Mutations in a minibinder against a Planctomycetota leucine-rich repeat protein

The target was a leucine-rich repeat protein from Planctomycetota, possibly a single domain of it.

Target sequence: MRTLLFSLALGVSLVSSAQAQDAEAEKKAIAKIRESGALVLEIAQNDNRLDVSYITASPKLTAEQLAPLKDLTRLAKLNLGRLEIGDDALAAIANQKTLVRLHLEKTKVTDKGLEQLKALENLEYLNLYGTEIGDAGLAQLEGLKKLKNLYLWQTKVTDEGVKKLQAAVPGLKIDRGT

Starting binder sequence: MSEEELERMILATERFIDRLTREIGHPAFAEPYDEIMAKADKLYLEEALKRLRELRDEMRRAKAAQ

Predicted starting complex, target first:
Amino acid sequence: MRTLLFSLALGVSLVSSAQAQDAEAEKKAIAKIRESGALVLEIAQNDNRLDVSYITASPKLTAEQLAPLKDLTRLAKLNLGRLEIGDDALAAIANQKTLVRLHLEKTKVTDKGLEQLKALENLEYLNLYGTEIGDAGLAQLEGLKKLKNLYLWQTKVTDEGVKKLQAAVPGLKIDRGT
Amino acid sequence: MSEEELERMILATERFIDRLTREIGHPAFAEPYDEIMAKADKLYLEEALKRLRELRDEMRRAKAAQ
């Protein structure tokens, strides 16, 4: 009896302490993200997942200033569009498996950087407008089976690369504009 | 989130909407999609501003009830 009560109390205490540390780390991350000039909102009144947007931030944010994104546990939408960030900035989101929508328009990400998106298994929307992405970058996206919308306006992709990706992800709608 | 932080977010959002409003329709856009992106960003920020102002109203009502 004493050993069971001690084990149960320790188990509850350890879980409660770990949850408090995770919640505190996320709270600190949100504060840092807001200080960098981003908006952090919940998606809706009845949906506490996070929508993070750098629209109002300086386009010259560094990869180091994005590092707090790693500590978010509820990230669903992220807009990094027009930030002057490259592939190293994507390390901050490489493990954000809750991410559903990602904006990378007019950033400096390359085909190699898209390797860091491979674990984003819930991604449904990806915007790559005005990036240097080519067919090798599209090959990196073939594992994203939930991807529904991909925007490739003003990129270096070809009809051949698009056809290959379309075959790998049949439900994907690819928009290349003109 | 503190009331001061919320006011800063509202102000920054208002300023950026004003900036985008001045830029949209300006002939200096280098690419057609840049204006499309600006319009989309403005719509997003207008919705965000509405939600931020609702949060501020809720905080003020809660304060007034104390």

All structures and binding outcomes here were computed, with no affinity measurements behind them.

The first variant introduced M9D and Y33S into the starting binder, which served as the current lead. Binder Met9 had packed against target Arg34 and Leu39, and binder Tyr33 against target Tyr129 and Trp153. The pair was likely a wash. Asp9 retained only Leu39, while Ser33 kept both aromatic neighbors and hydrogen-bonded to target Tyr129 and Gln154. Position 33 apparently did not require a large ring.

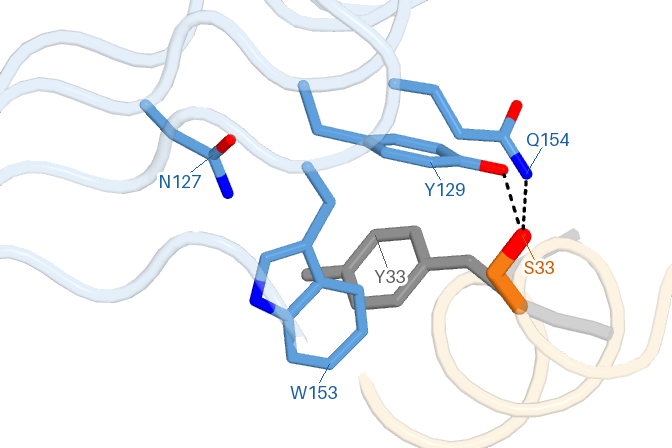
Y33S beside target Tyr129, Trp153 and Gln154, with the old side chain gray, the new one orange and target residues blue. The close-ups each come from a single predicted structure, whose polar contacts are dashed; the description keeps to bonds found in a majority of the models.

M1D and L45I altered the binder's N-terminal methionine, which lay against target Arg34, and a second-helix leucine touching target Ile55 and Thr56. Predicted binding was judged far worse than that of the current lead. Asp1 made no stable contact, Ile45 reached only Ile55, and binder Met37 left target Arg82. Reduced packing may have been responsible, although the two effects could not be separated.

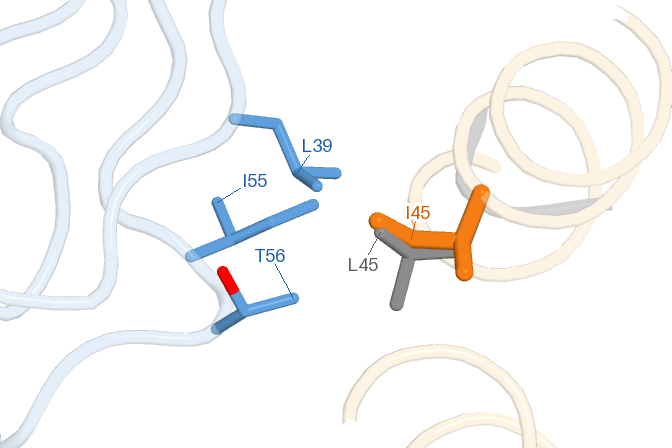
L45I beside target Leu39, Ile55 and Thr56.

E5K and T13R changed first-helix residues that had grazed target Arg34 and Leu39, respectively. In simulations, this variant bound far less favorably than the current lead. Arg13 packed against Leu39 and hydrogen-bonded to target Thr56 and the Gly37 backbone, but Lys5 made no lasting contact, and binder Met1 and Met9 both lost Arg34. Added positive charge near that arginine may have outweighed the new bonds.

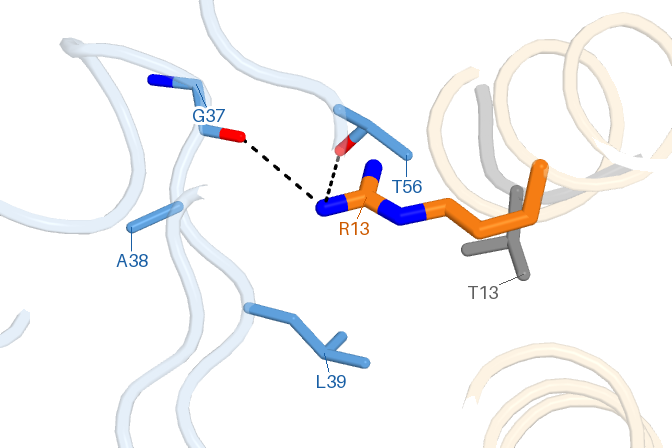
T13R beside target Gly37, Leu39 and Thr56.

The next variant combined M1K, Y33F, R51G and L52A. Besides the Met1 and Tyr33 contacts already described, these affected hydrogen bonds from binder Arg51 to the backbone of target Glu42 and Ile43, and packing of binder Leu52 against target Leu41. The complex was likely far looser than with the current lead. Phe33 preserved the aromatic packing, but the other three residues disengaged and the binder shifted. Shortening positions 51 and 52 plausibly released its hold on that target strand.

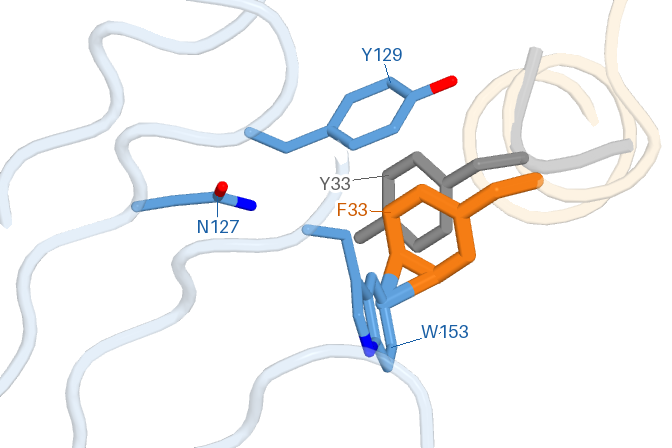
Y33F beside target Tyr129 and Trp153.

A12V, D34Q, A48V and R51M were tested together. Binder Ala12 had brushed target Thr56, and Ala48 target Leu39 and Leu41. Binder Asp34 had formed a salt bridge with target Lys106 and a hydrogen bond with Tyr129, while Arg51 bound the strand backbone. The set was likely a major setback. Val12 and Val48 packed against Thr56 and Leu41, respectively, but Gln34 and Met51 barely reached the target. The added packing probably could not replace the lost polar bonds.

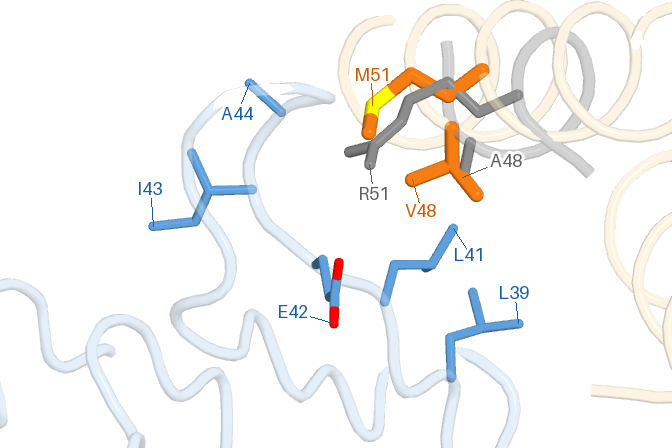
R51M and A48V beside target Leu39, Leu41, Glu42 and Ile43.

F16L and D41G reduced two binder side chains that lay against target Ile55, with Phe16 also touching Thr56. Computed binding was worse than that of the current lead. Leu16 kept both contacts, whereas Gly41 scarcely reached Ile55. Binder Met37 also lost target Arg82, and Leu45 lost Thr56. Glycine may have both uncovered Ile55 and made the second helix more flexible.

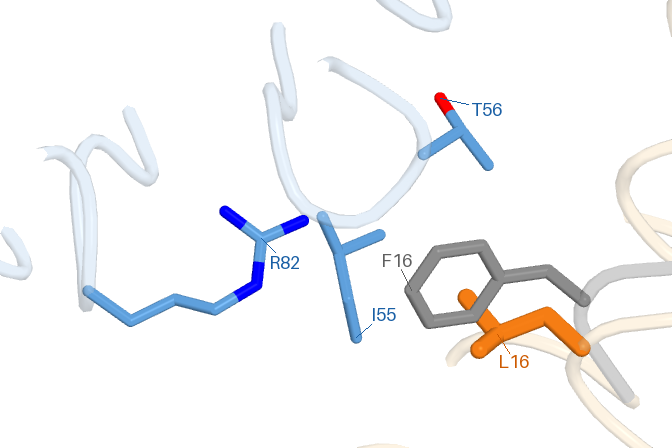
F16L beside target Ile55 and Thr56.

I36E was paired with L45I. Binder Ile36 had no stable target contact, while Leu45 packed against target Ile55 and Thr56. The modelled variant bound far less favorably than the current lead. Glu36 remained off the interface and Ile45 kept both partners, so the contacts did not explain the result. Both variants containing L45I had fared poorly, possibly because a beta-branched residue suits a helix less well than leucine.

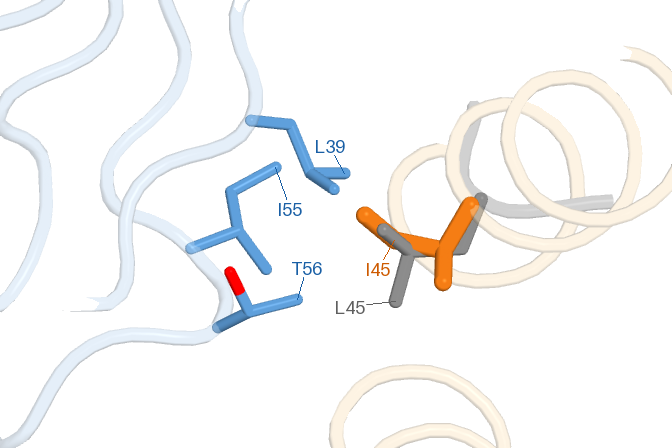
L45I beside target Leu39, Ile55 and Thr56.

A12L and F16E changed neighboring turns of the first helix, where binder Ala12 had grazed target Thr56 and Phe16 had covered Ile55 and Thr56. The complex was likely tighter, and this variant became the current lead. Leu12 packed against target Gly37 and Thr56, Glu16 retained Ile55, and binder Arg8 gained hydrogen bonds to the backbone of target Arg34 and Glu35. The helix may have seated better, although neither mutation was tested alone. The gain came despite binder Arg19 approaching the like-charged target Arg82, Met37 losing Arg82, and Leu45 losing Thr56.

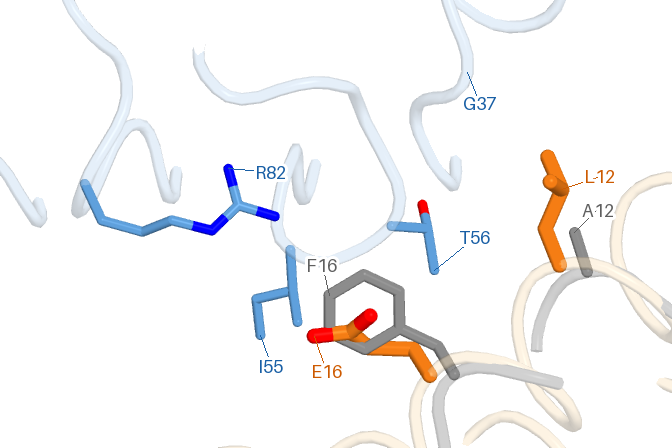
F16E and A12L beside target Gly37, Ile55 and Thr56.

R8F, E16L, L45F and A48L were applied to this new lead. Binder Arg8 had supplied the new backbone bonds, Glu16 and Leu45 had touched target Ile55, and Ala48 had lain just within reach of target Leu39 and Leu41. The combination was likely a severe setback. No reliable binding position emerged, so new contacts could not be assigned. Bulkier residues at 45 and 48 might have crowded the interface.

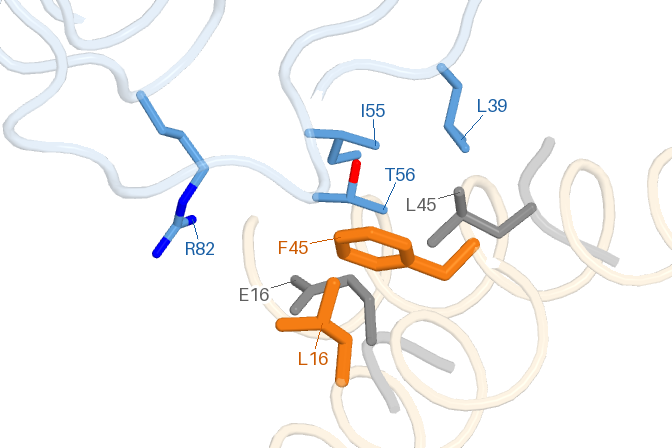
L45F and E16L with target Leu39, Ile55 and Thr56.

Another variant carried L12R, D41Y, Y44P and R51P. Binder Leu12 had contacted target Gly37 and Thr56, Asp41 had touched Ile55, and Arg51 had bound the strand backbone. Binder Tyr44 had hydrogen-bonded to target Asp51 and packed against Asp51, Ser53 and Ile55. Predicted binding was judged far worse than that of the current lead. Again the binder could not be placed with confidence. Proline lacks the backbone hydrogen needed for helical bonding, so two prolines probably disrupted the second helix.

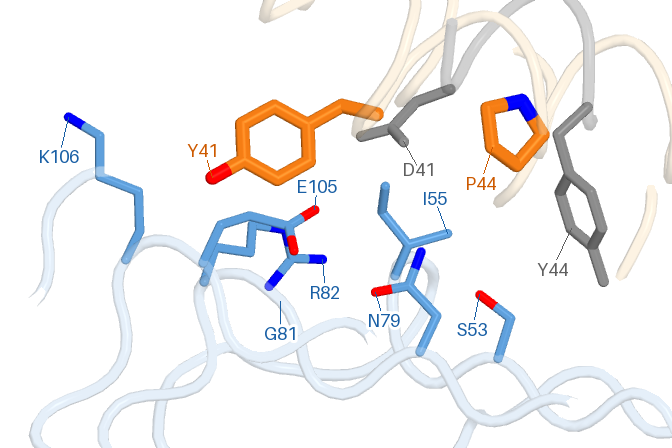
D41Y and Y44P with target Ser53, Ile55 and Arg82.

M9Q and M59A replaced two binder methionines, the first packed against target Arg34 and Leu39 and the second away from the interface. In simulations, the variant bound about as favorably as the current lead, which was retained. Gln9 kept both contacts and Ala59 made none. Binder Glu5 gained packing against Arg34, while Arg8 lost its bond to target Glu35. Glutamine, similar in length to methionine, appeared to fill the same space.

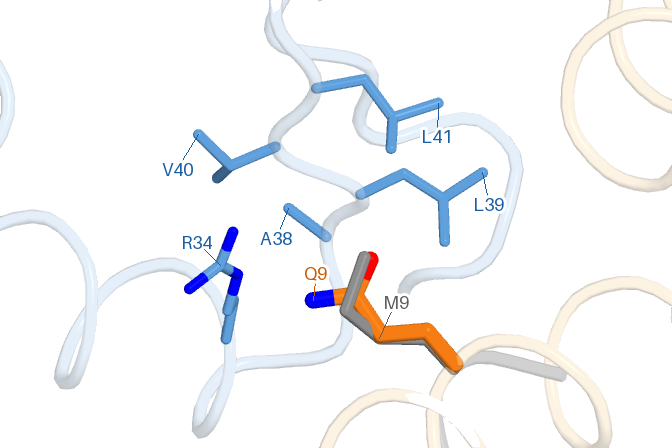
M9Q beside target Arg34 and Leu39.

E5N, E16P, D34N and L45M came next. Binder Glu5 had skimmed target Ala31 and Arg34, Glu16 and Leu45 had packed against Ile55, and Asp34 had engaged Lys106 and Tyr129. The complex was likely much looser than with the current lead. Asn34 hydrogen-bonded to both partners but could not form the salt bridge. Met45 kept Ile55, whereas Asn5 and Pro16 lost contact and binder Leu12 left target Thr56. Both the missing charge and a proline in the first helix were plausible causes.

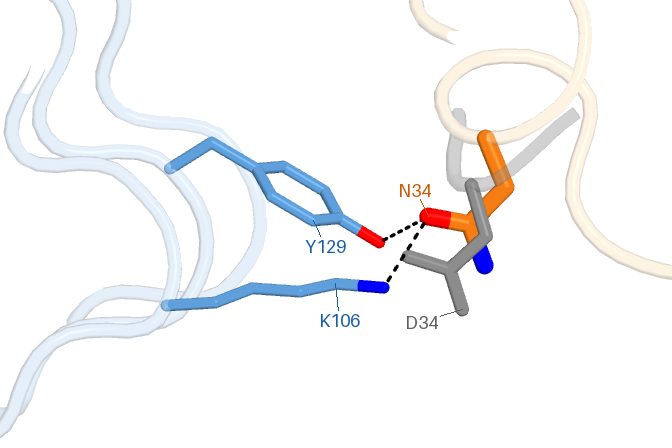
D34N beside target Lys106 and Tyr129.

E5K, M9D, Y33K and L52I were then combined. Binder Glu5 and Met9 had flanked target Arg34, and Leu52 had touched target Leu41. Binder Tyr33 had packed against target Tyr129 and Trp153 and, in this lead, hydrogen-bonded to Asn127. The set was likely a setback. Asp9 formed a salt bridge with Arg34, and Lys33 and Ile52 preserved their packing. However, Lys5 disengaged, the Asn127 bond disappeared, binder Leu12 lost target Gly37 and Thr56, and Arg8 lost Glu35. The new ion pair apparently did not compensate for a less closely seated first helix.

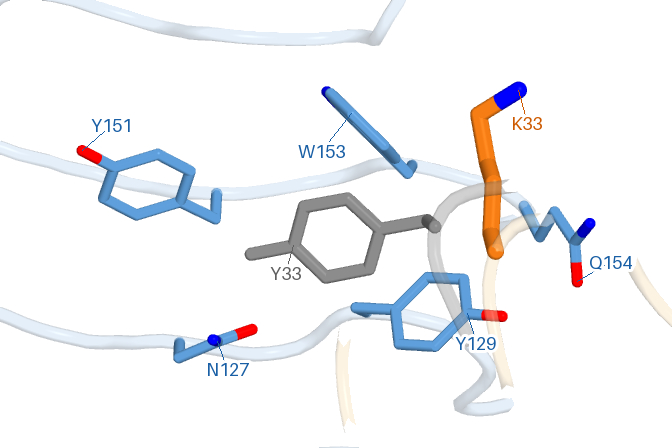
Y33K beside target Asn127, Tyr129 and Trp153.

L12M, E16R, D34Y and A48P altered binder residues that had faced target Gly37 and Thr56, Ile55, Lys106 and Tyr129, and Leu39 and Leu41, respectively. Computed binding was far worse than that of the current lead. Arg16 hydrogen-bonded to the Ile55 backbone and packed against Ile55 and Thr56, and Pro48 touched Leu41. Met12 made only glancing contacts, Tyr34 made no stable ones, and binder Tyr44 lost its packing against target Asp51. The missing salt bridge and the helical proline probably outweighed the gains.

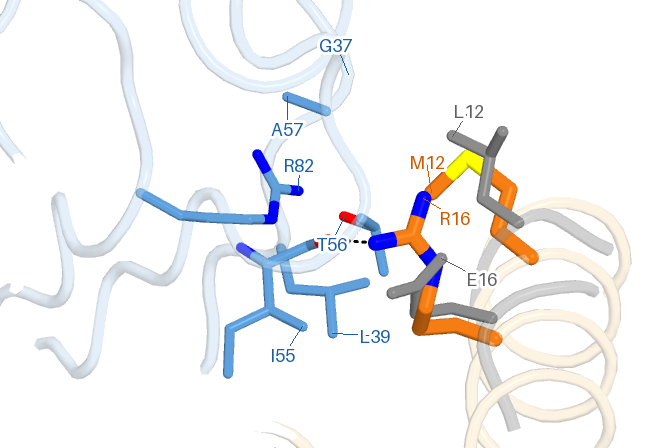
E16R and L12M beside target Gly37, Ile55 and Thr56.

A further variant contained L12Q, D34L, Y44K and R51S. These replaced the binder residues that had engaged target Gly37 and Thr56, Lys106 and Tyr129, the patch around Asp51, and the Glu42 and Ile43 backbone, respectively. In simulations, it bound far less favorably than the current lead. Lys44 formed a salt bridge with target Asp51 but lacked the ring's packing. Gln12 only brushed its neighbors, Leu34 kept just packing against Tyr129, and Ser51 lost contact. The new charge pair seemingly could not offset losses spread across both helices.

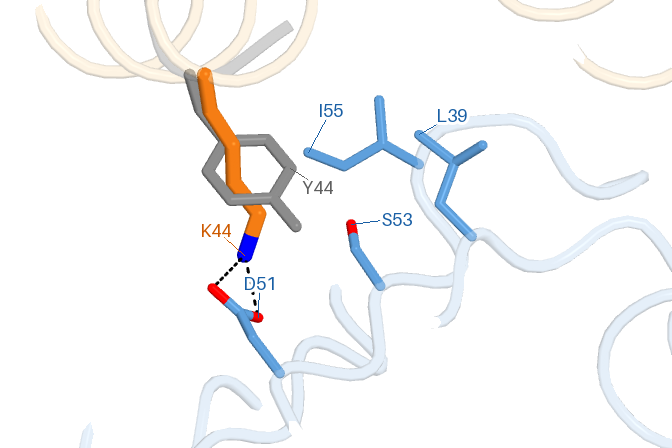
Y44K beside target Asp51, Ser53 and Ile55.

E5D, M9Q, G25A and Y33G were introduced together. Binder Glu5 had grazed target Ala31 and Arg34, Met9 had packed against Arg34 and Leu39, Gly25 had no stable contact, and Tyr33 had engaged Asn127, Tyr129 and Trp153. The complex was likely tighter than with the current lead, and all four mutations were kept. Asp5 packed against Arg34, while Gln9 preserved its packing and hydrogen-bonded to Arg34 and the target Val40 backbone. Ala25 remained off the interface. Gly33 made little contact, but binder Glu31, Ile36 and Met37 gained packing against target Gln154, Trp153 and Gly81, respectively. Removing the ring may have let this region approach more closely. M9Q had appeared earlier without a predicted gain, and no single mutation could be credited.

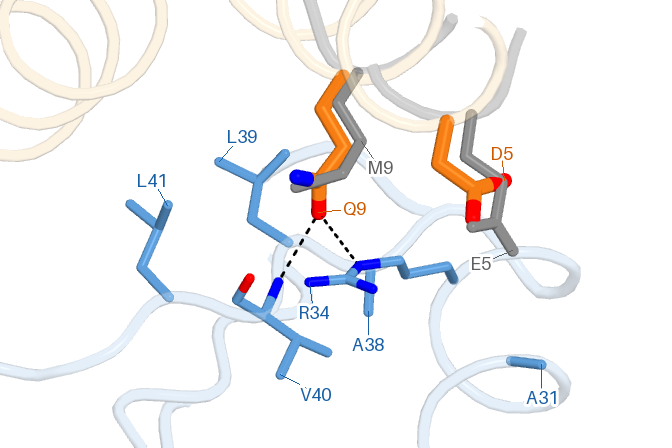
M9Q and E5D beside target Arg34, Leu39 and Val40.

This variant was the best design overall, with a confidently modelled interface and better predicted binding than the start. It carried E5D, M9Q, A12L, F16E, G25A and Y33G.

Final binder sequence: MSEEDLERQILLTEREIDRLTREIAHPAFAEPGDEIMAKADKLYLEEALKRLRELRDEMRRAKAAQ

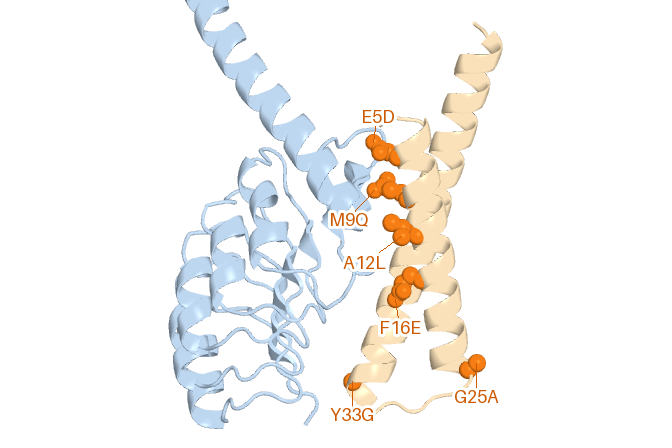
The final complex, with the target pale blue, the binder pale orange and side chains that differ from the start as orange spheres.

The predictions favored keeping the polar anchors of the binder's second helix: an acidic residue at 34 for target Lys106 and Tyr129, tyrosine at 44 for target Asp51, Ser53 and Ile55, and arginine at 51 for the target Glu42 backbone. They also favored retaining binder Asp41 and Leu45 against target Ile55, Leu52 against target Leu41, and a small residue at 48. Every variant altering one of these positions fared worse, though always alongside other mutations. Binder Met37, never mutated, packed against target Gly81, Arg82 and Glu105.

Elsewhere, the predictions favored binder Met1, an acidic residue at 5 and methionine or glutamine at 9 around target Arg34, with leucine at 12 against target Gly37 and Thr56, and glutamate at 16 against Ile55. Position 33 tolerated very small residues when its neighbors maintained contact with target Trp153 and Gln154. The predictions argued against helical prolines, added positive charge near target Arg34, and giving up established packing or polar anchors for an isolated new bond.